The target was a bacterial YjbQ family protein.

Target sequence: MLKRIPIQTTRREEARDITDEVQGAVAESGTREGFVIIYIPHDAAAVSIHRALGEANAPKLDQILDAVNPDRETPEYTKAAFVAPTEVGVVEHGRMVLGDDQRVYFYEFDGPQERAVYVYVGT

Starting binder sequence: SLEEEYRKVLKQFVKETREERRKTPKKVKEAMEKADKSGDDEELLEVIAEARERSAKRLQKLIDFVENN

Nothing was measured in a lab: every structure and every outcome here was a computer prediction.

## Trial 1: Arg21 to Val

Arg21, in the binder's first helix, hydrogen-bonded to the target's backbone at His42, Ala45 and Ala80 and lay against Asp43 and Pro85. With Val there, the binder was predicted to bind more weakly than the starting design, which remained the template. Of those partners, Val kept only Asp43, probably because a short hydrocarbon side chain can neither reach as far nor donate hydrogen bonds.

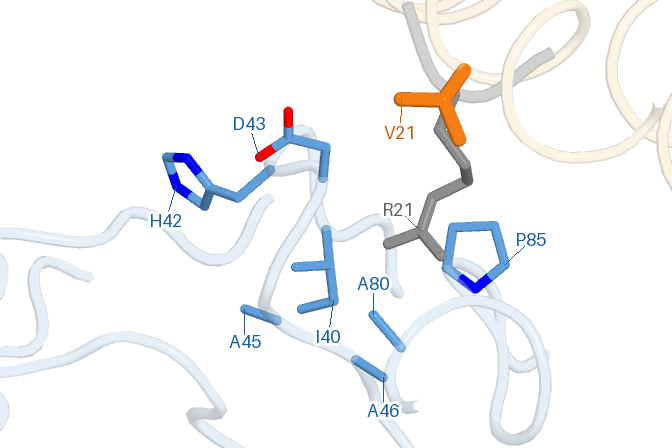
Arg21 to Val near the target's His42, Asp43, Ala45 and Ala80, with the old side chain gray, the new one orange and target residues blue. These views use one predicted model apiece and draw its polar contacts as dashes; a bond that most other predictions lack is treated as absent in the text.

## Trial 2: Arg7 to Ala, Arg21 to Leu

The binder's Arg7 only grazed the target's Val68, Asn69 and Pro70, while Arg21 made the backbone bonds just described. Together, the swaps weakened the modelled interaction. Ala7 had no stable contact, and Leu21 touched only Asp43. The lost hydrogen bonds were a plausible cause, though this trial could not separate the swaps.

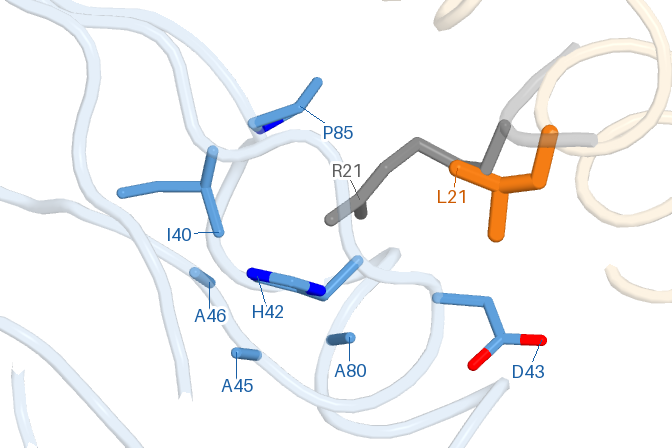
Arg21 to Leu near the target's His42, Asp43, Ala45 and Ala80.

## Trial 3: Asp41 to Asn

Asp41, in the binder's second helix, rested on the target's Phe35 and Tyr120 and hydrogen-bonded to the latter. Asn was computed to be favorable, and this design became the template. It kept those contacts, and the backbone of the binder's Ala35 gained a hydrogen bond to Tyr120. A neutral amide may sit more comfortably against aromatic rings than a negative charge does.

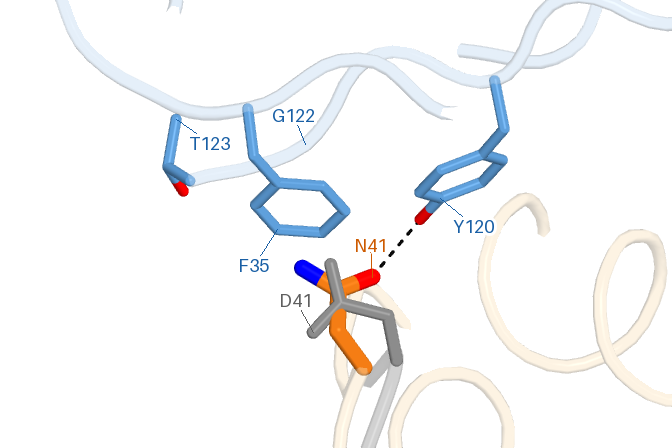
Asp41 to Asn beside the target's Phe35 and Tyr120.

## Trial 4: Arg21 to Leu

In the new template, Arg21 still bonded to the target's backbone at His42, Ala45 and Ala80. Leu, now on its own, was predicted to bind much more weakly. It retained only Asp43, and the recently gained bond to the target's Tyr120 also vanished. Hydrophobic bulk was apparently no substitute for arginine's polar tip.

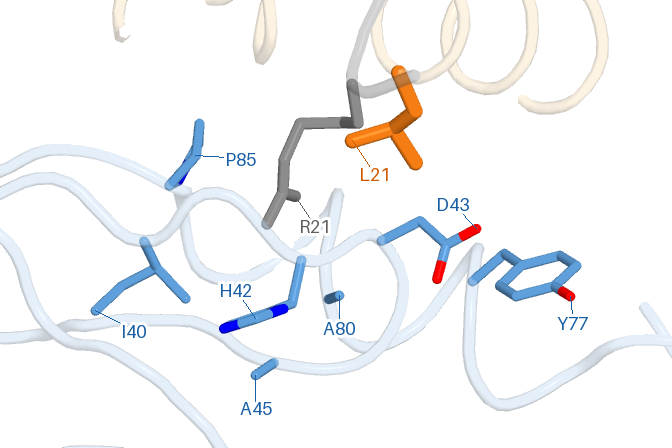
Arg21 to Leu among the target's His42, Asp43, Ala45, Ala80 and Pro85.

## Trial 5: Arg21 to Lys

This swap preserved the positive charge of the arginine that bridged the target's His42, Ala45 and Ala80. The modelled interaction got weaker. Lys still touched Asp43 and Pro85 but bonded only to Ala80. Charge alone seemed insufficient: arginine's broad guanidinium group can engage backbone carbonyls over a wider span than lysine's amine.

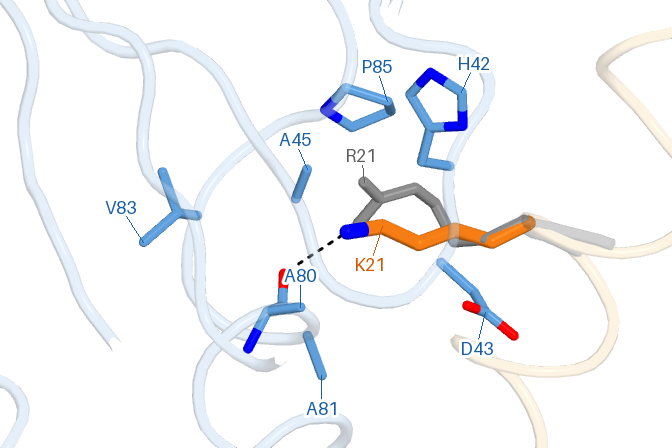
Arg21 to Lys near the target's Asp43, Ala80 and Pro85.

## Trial 6: Phe13 to Tyr, Arg18 to Lys

The binder's Phe13 lay on the target's Ala81 and Phe82, and Arg18 leaned on Tyr77 and formed a salt bridge with Asp43. The pair was computed to be unfavorable. Tyr13 kept its packing and added a hydrogen bond to Ala81's backbone, while Lys18 kept Tyr77 but lost the salt bridge. That loss may have outweighed the gain, but neither swap was tested alone.

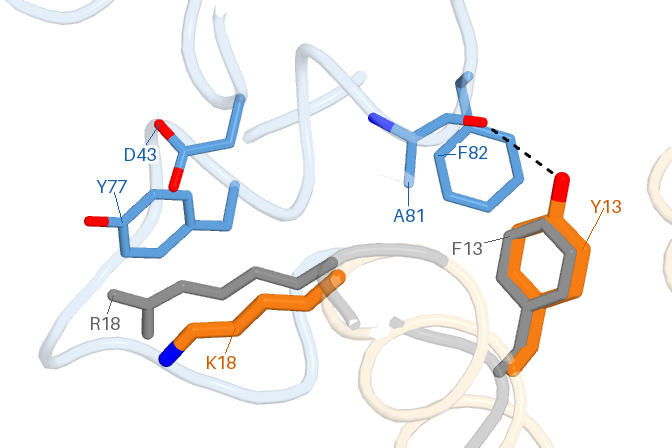
Phe13 to Tyr and Arg18 to Lys with the target's Asp43, Tyr77, Ala81 and Phe82.

## Trial 7: Val28 to Gly, Leu45 to Val

Val28 in the first helix touched the target's Tyr39, and Leu45 in the second touched its Phe35. Predicted binding became far weaker. The binder could not be placed with confidence, so no new contacts could be read. Both swaps removed hydrophobic surface and brought in residues less suited to helices, and either could have been responsible.

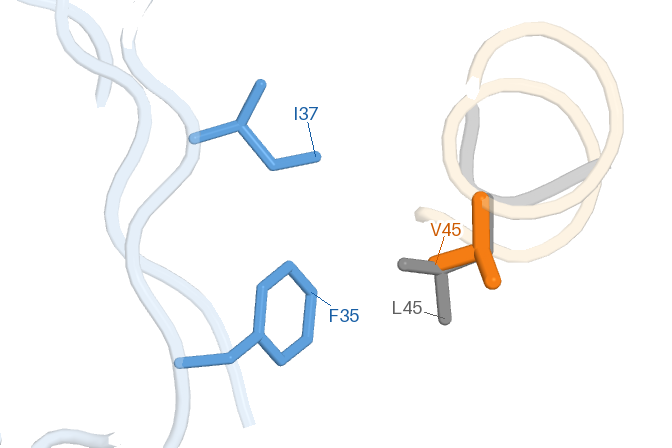
Leu45 to Val near the target's Phe35 and Ile37.

## Trial 8: Ile48 to Leu

The binder's Ile48 sat against Ile37 on a target strand. Its isomer was predicted to bind more weakly. Leu still touched Ile37, but the binder's Arg52, a helical turn away, lost a hydrogen bond to the target's Thr86. The different branching may have disturbed the local fit.

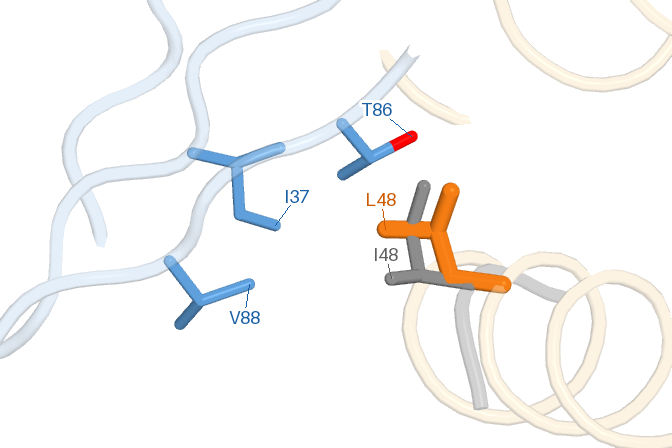
Ile48 to Leu near the target's Ile37, Thr86 and Val88.

## Trial 9: Val28 to Ile

Val28 met the target at Tyr39. Enlarging it to Ile left the modelled interaction essentially unchanged, and the template kept Val. Ile also contacted Tyr39; the binder's Met32 picked up the target's Ile37, while Pro25 lost Tyr39. The site appeared to tolerate the extra carbon without profiting from it.

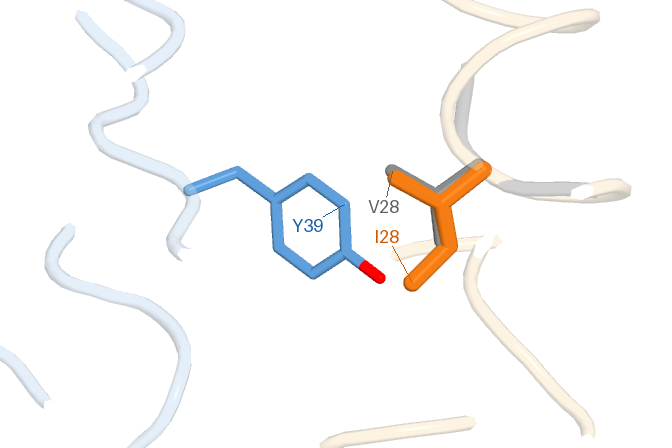
Val28 to Ile against the target's Tyr39.

## Trial 10: Arg22 to Gln, Asp36 to Ser

The binder's Arg22 merely brushed the target's Asp43, while Asp36 touched Met1 and Leu2 and hydrogen-bonded to Leu2's backbone. This variant was predicted to bind more tightly, and both swaps entered the template. Gln22 settled against Asp43 and hydrogen-bonded to it, whereas Ser36 only skimmed Met1, Leu2 and Tyr120. The new bond or the removal of an acid beside hydrophobic residues could have helped, but the credit could not be divided.

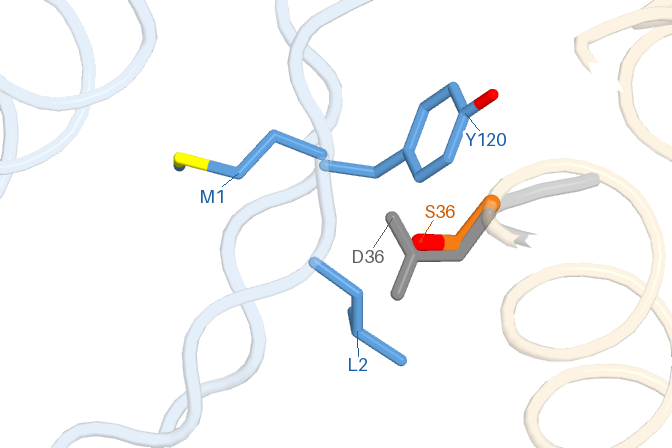
Asp36 to Ser near the target's Met1, Leu2 and Tyr120.

## Trial 11: Arg52 to Asn

From the binder's second helix, Arg52 hydrogen-bonded to both the backbone and the side chain of the target's Thr86. The swap was computed to be strongly unfavorable. Asn made no lasting contact with the target. Although able to form hydrogen bonds, it was probably too short to span the gap.

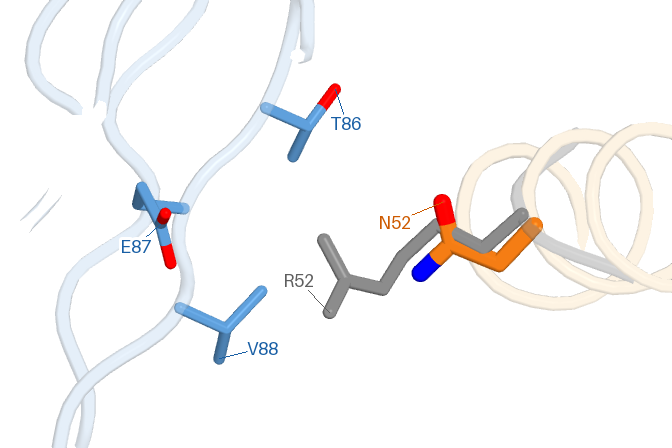
Arg52 to Asn near the target's Thr86, Glu87 and Val88.

## Trial 12: Lys29 to Phe

The binder's Lys29 lay along the target's Tyr118. With Phe, the modelled interaction got much weaker. The ring touched Tyr39 and Pro41 as well as Tyr118, but the binder's Val14 lost its packing with the target's Tyr77, and Gln22 its packing with Asp43. A rigid ring may have nudged the first helix out of place despite adding local contacts.

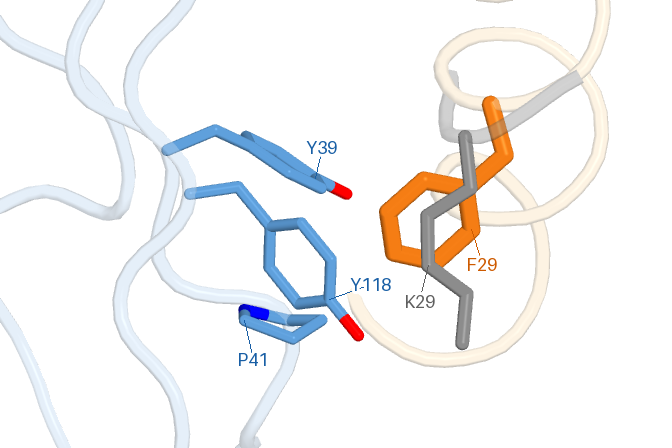
Lys29 to Phe among the target's Tyr39, Pro41 and Tyr118.

## Trial 13: Leu45 to Phe

The binder's Leu45 rested against the target's Phe35. Placing an aromatic ring there was computed to be unfavorable. Phe touched the same residue and nothing else shifted, so the contacts did not explain the result.

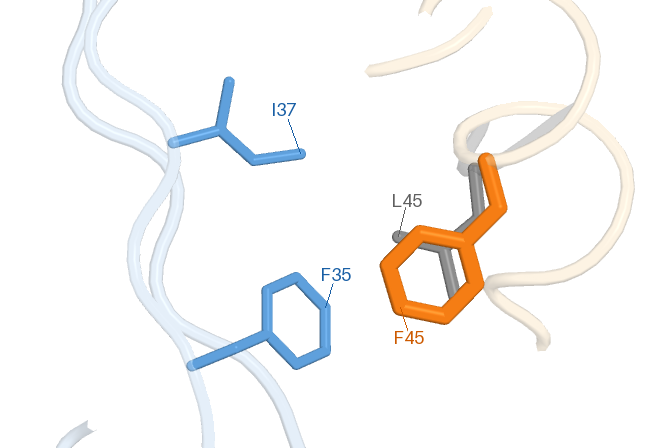
Leu45 to Phe beside the target's Phe35 and Ile37.

## Trial 14: Pro25 to Ala

Pro25, within the binder's first helix, nestled against the target's Tyr39 and Pro41. The Ala variant was predicted to bind far more weakly. Its backbone hydrogen-bonded to Tyr39, but the ring's packing was gone, and the binder's Arg21 and Gln22 no longer lay against the target's Asp43. Proline may have both filled this spot and bent the helix to position its neighbors.

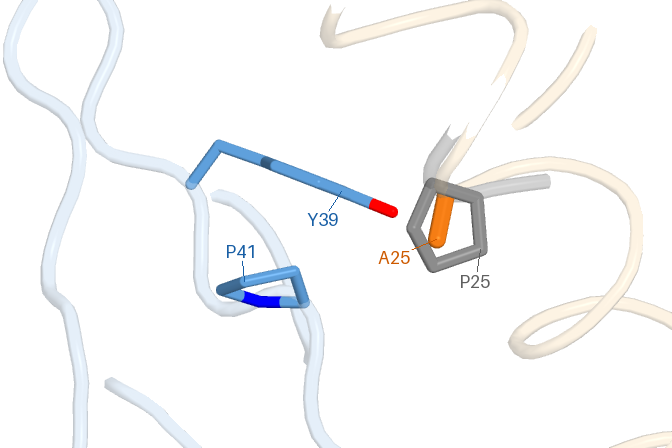
Pro25 to Ala beside the target's Tyr39 and Pro41.

## Trial 15: Ala51 to Leu

Ala51, in the binder's second helix, had no consistent contact with the target. Leu strengthened the modelled interaction and was carried into the template. It lightly touched the target's Tyr39, Pro85 and Thr86; the binder's Arg52 gained packing with Val88, though Pro25 lost Tyr39. The larger side chain likely filled some empty space at the interface.

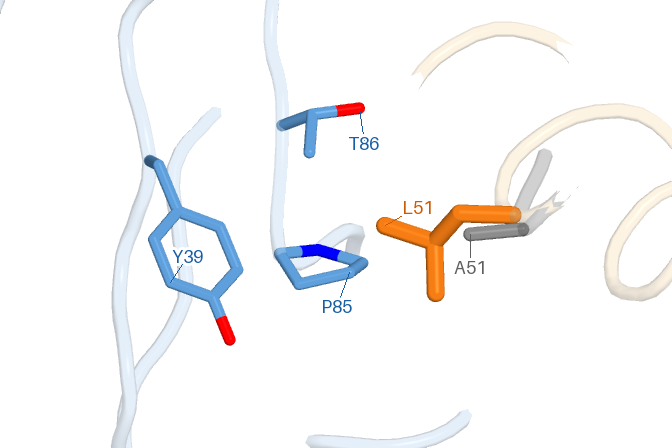
Ala51 to Leu near the target's Tyr39, Pro85 and Thr86.

## Trial 16: Ser55 to Trp

Ser55, a turn further along that helix, also lacked a stable target contact. With Trp, the binder was predicted to bind more tightly, and this became the template. Trp covered the target's Phe82, Val83 and Ala84 and hydrogen-bonded to Ala81's backbone. The binder's Leu59 now reached Phe82 and its Tyr6 bonded to Val68's backbone, although Arg21 lost its bond to Ala45. An indole probably suited this patch by offering both a broad hydrophobic face and a hydrogen-bond donor.

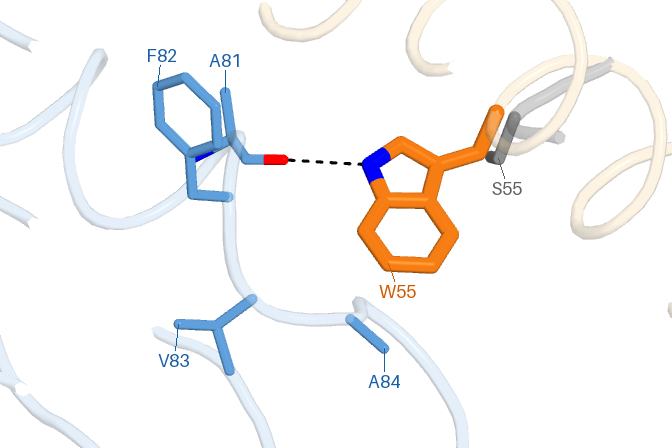
Ser55 to Trp with the target's Ala81, Phe82, Val83 and Ala84.

## Trial 17: Ser36 to Gln

The binder's Ser36 made only glancing contact with the target's Met1, Leu2 and Tyr120. Gln was computed to be about neutral, so Ser stayed. Gln lay against Leu2 and restored the backbone bond that Asp had made, while the binder's Arg52 lost its packing with Val88. That bond appeared to add little overall.

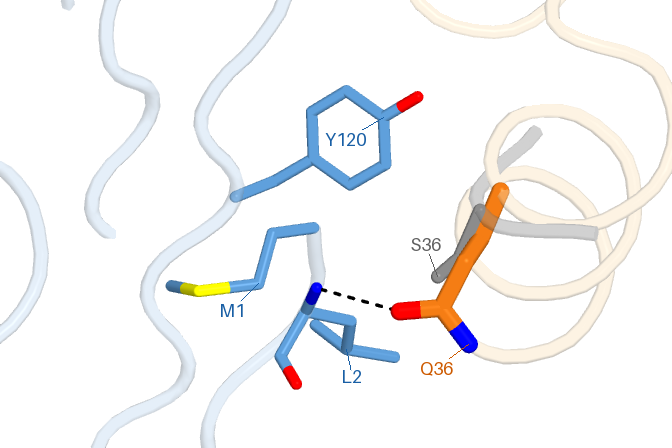
Ser36 to Gln near the target's Met1, Leu2 and Tyr120.

## The resulting design

The best design was the template from trial 16, carrying Arg22 to Gln, Asp36 to Ser, Asp41 to Asn, Ala51 to Leu and Ser55 to Trp. It was predicted to bind far more tightly than the starting design, with a confidently modelled interface.

Final binder sequence: SLEEEYRKVLKQFVKETREERQKTPKKVKEAMEKASKSGDNEELLEVIAELRERWAKRLQKLIDFVENN

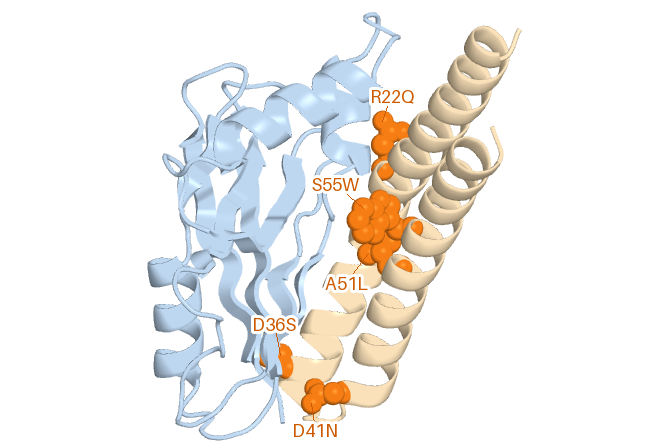
The whole final complex, with the target pale blue, the binder pale orange and side chains that differ from the start as orange spheres.

## What the predictions favored

The predictions favored long polar anchors on the binder: Arg21 reaching the target's backbone around Ala80, and Arg52 reaching Thr86. Val, Leu and even Lys at 21 were unfavorable, as was Asn at 52. The binder's Arg18 and Gln22 engaged the target's Asp43, though neither was tested in isolation.

Against the target's strands, the predictions favored a close hydrophobic fit: Pro25 by Pro41, Val or Ile at 28 on Tyr39, Leu45 on Phe35 and Ile48 on Ile37. Neutral Asn41 was preferred to Asp beside Phe35 and Tyr120, while position 36 accepted either Ser or Gln. Larger side chains helped where small ones had left the target uncovered, with Leu51 by Pro85 and Trp55 over Phe82 to Ala84, next to the binder's Leu10, Phe13, Leu59 and Leu62 on Phe82.

The predictions argued against Phe at binder positions 29 and 45, Ala in place of Pro25, Leu at 48, and shrinking 28 and 45 together. An added contact or hydrogen bond was no guarantee of tighter predicted binding, especially when existing contacts were lost along with it.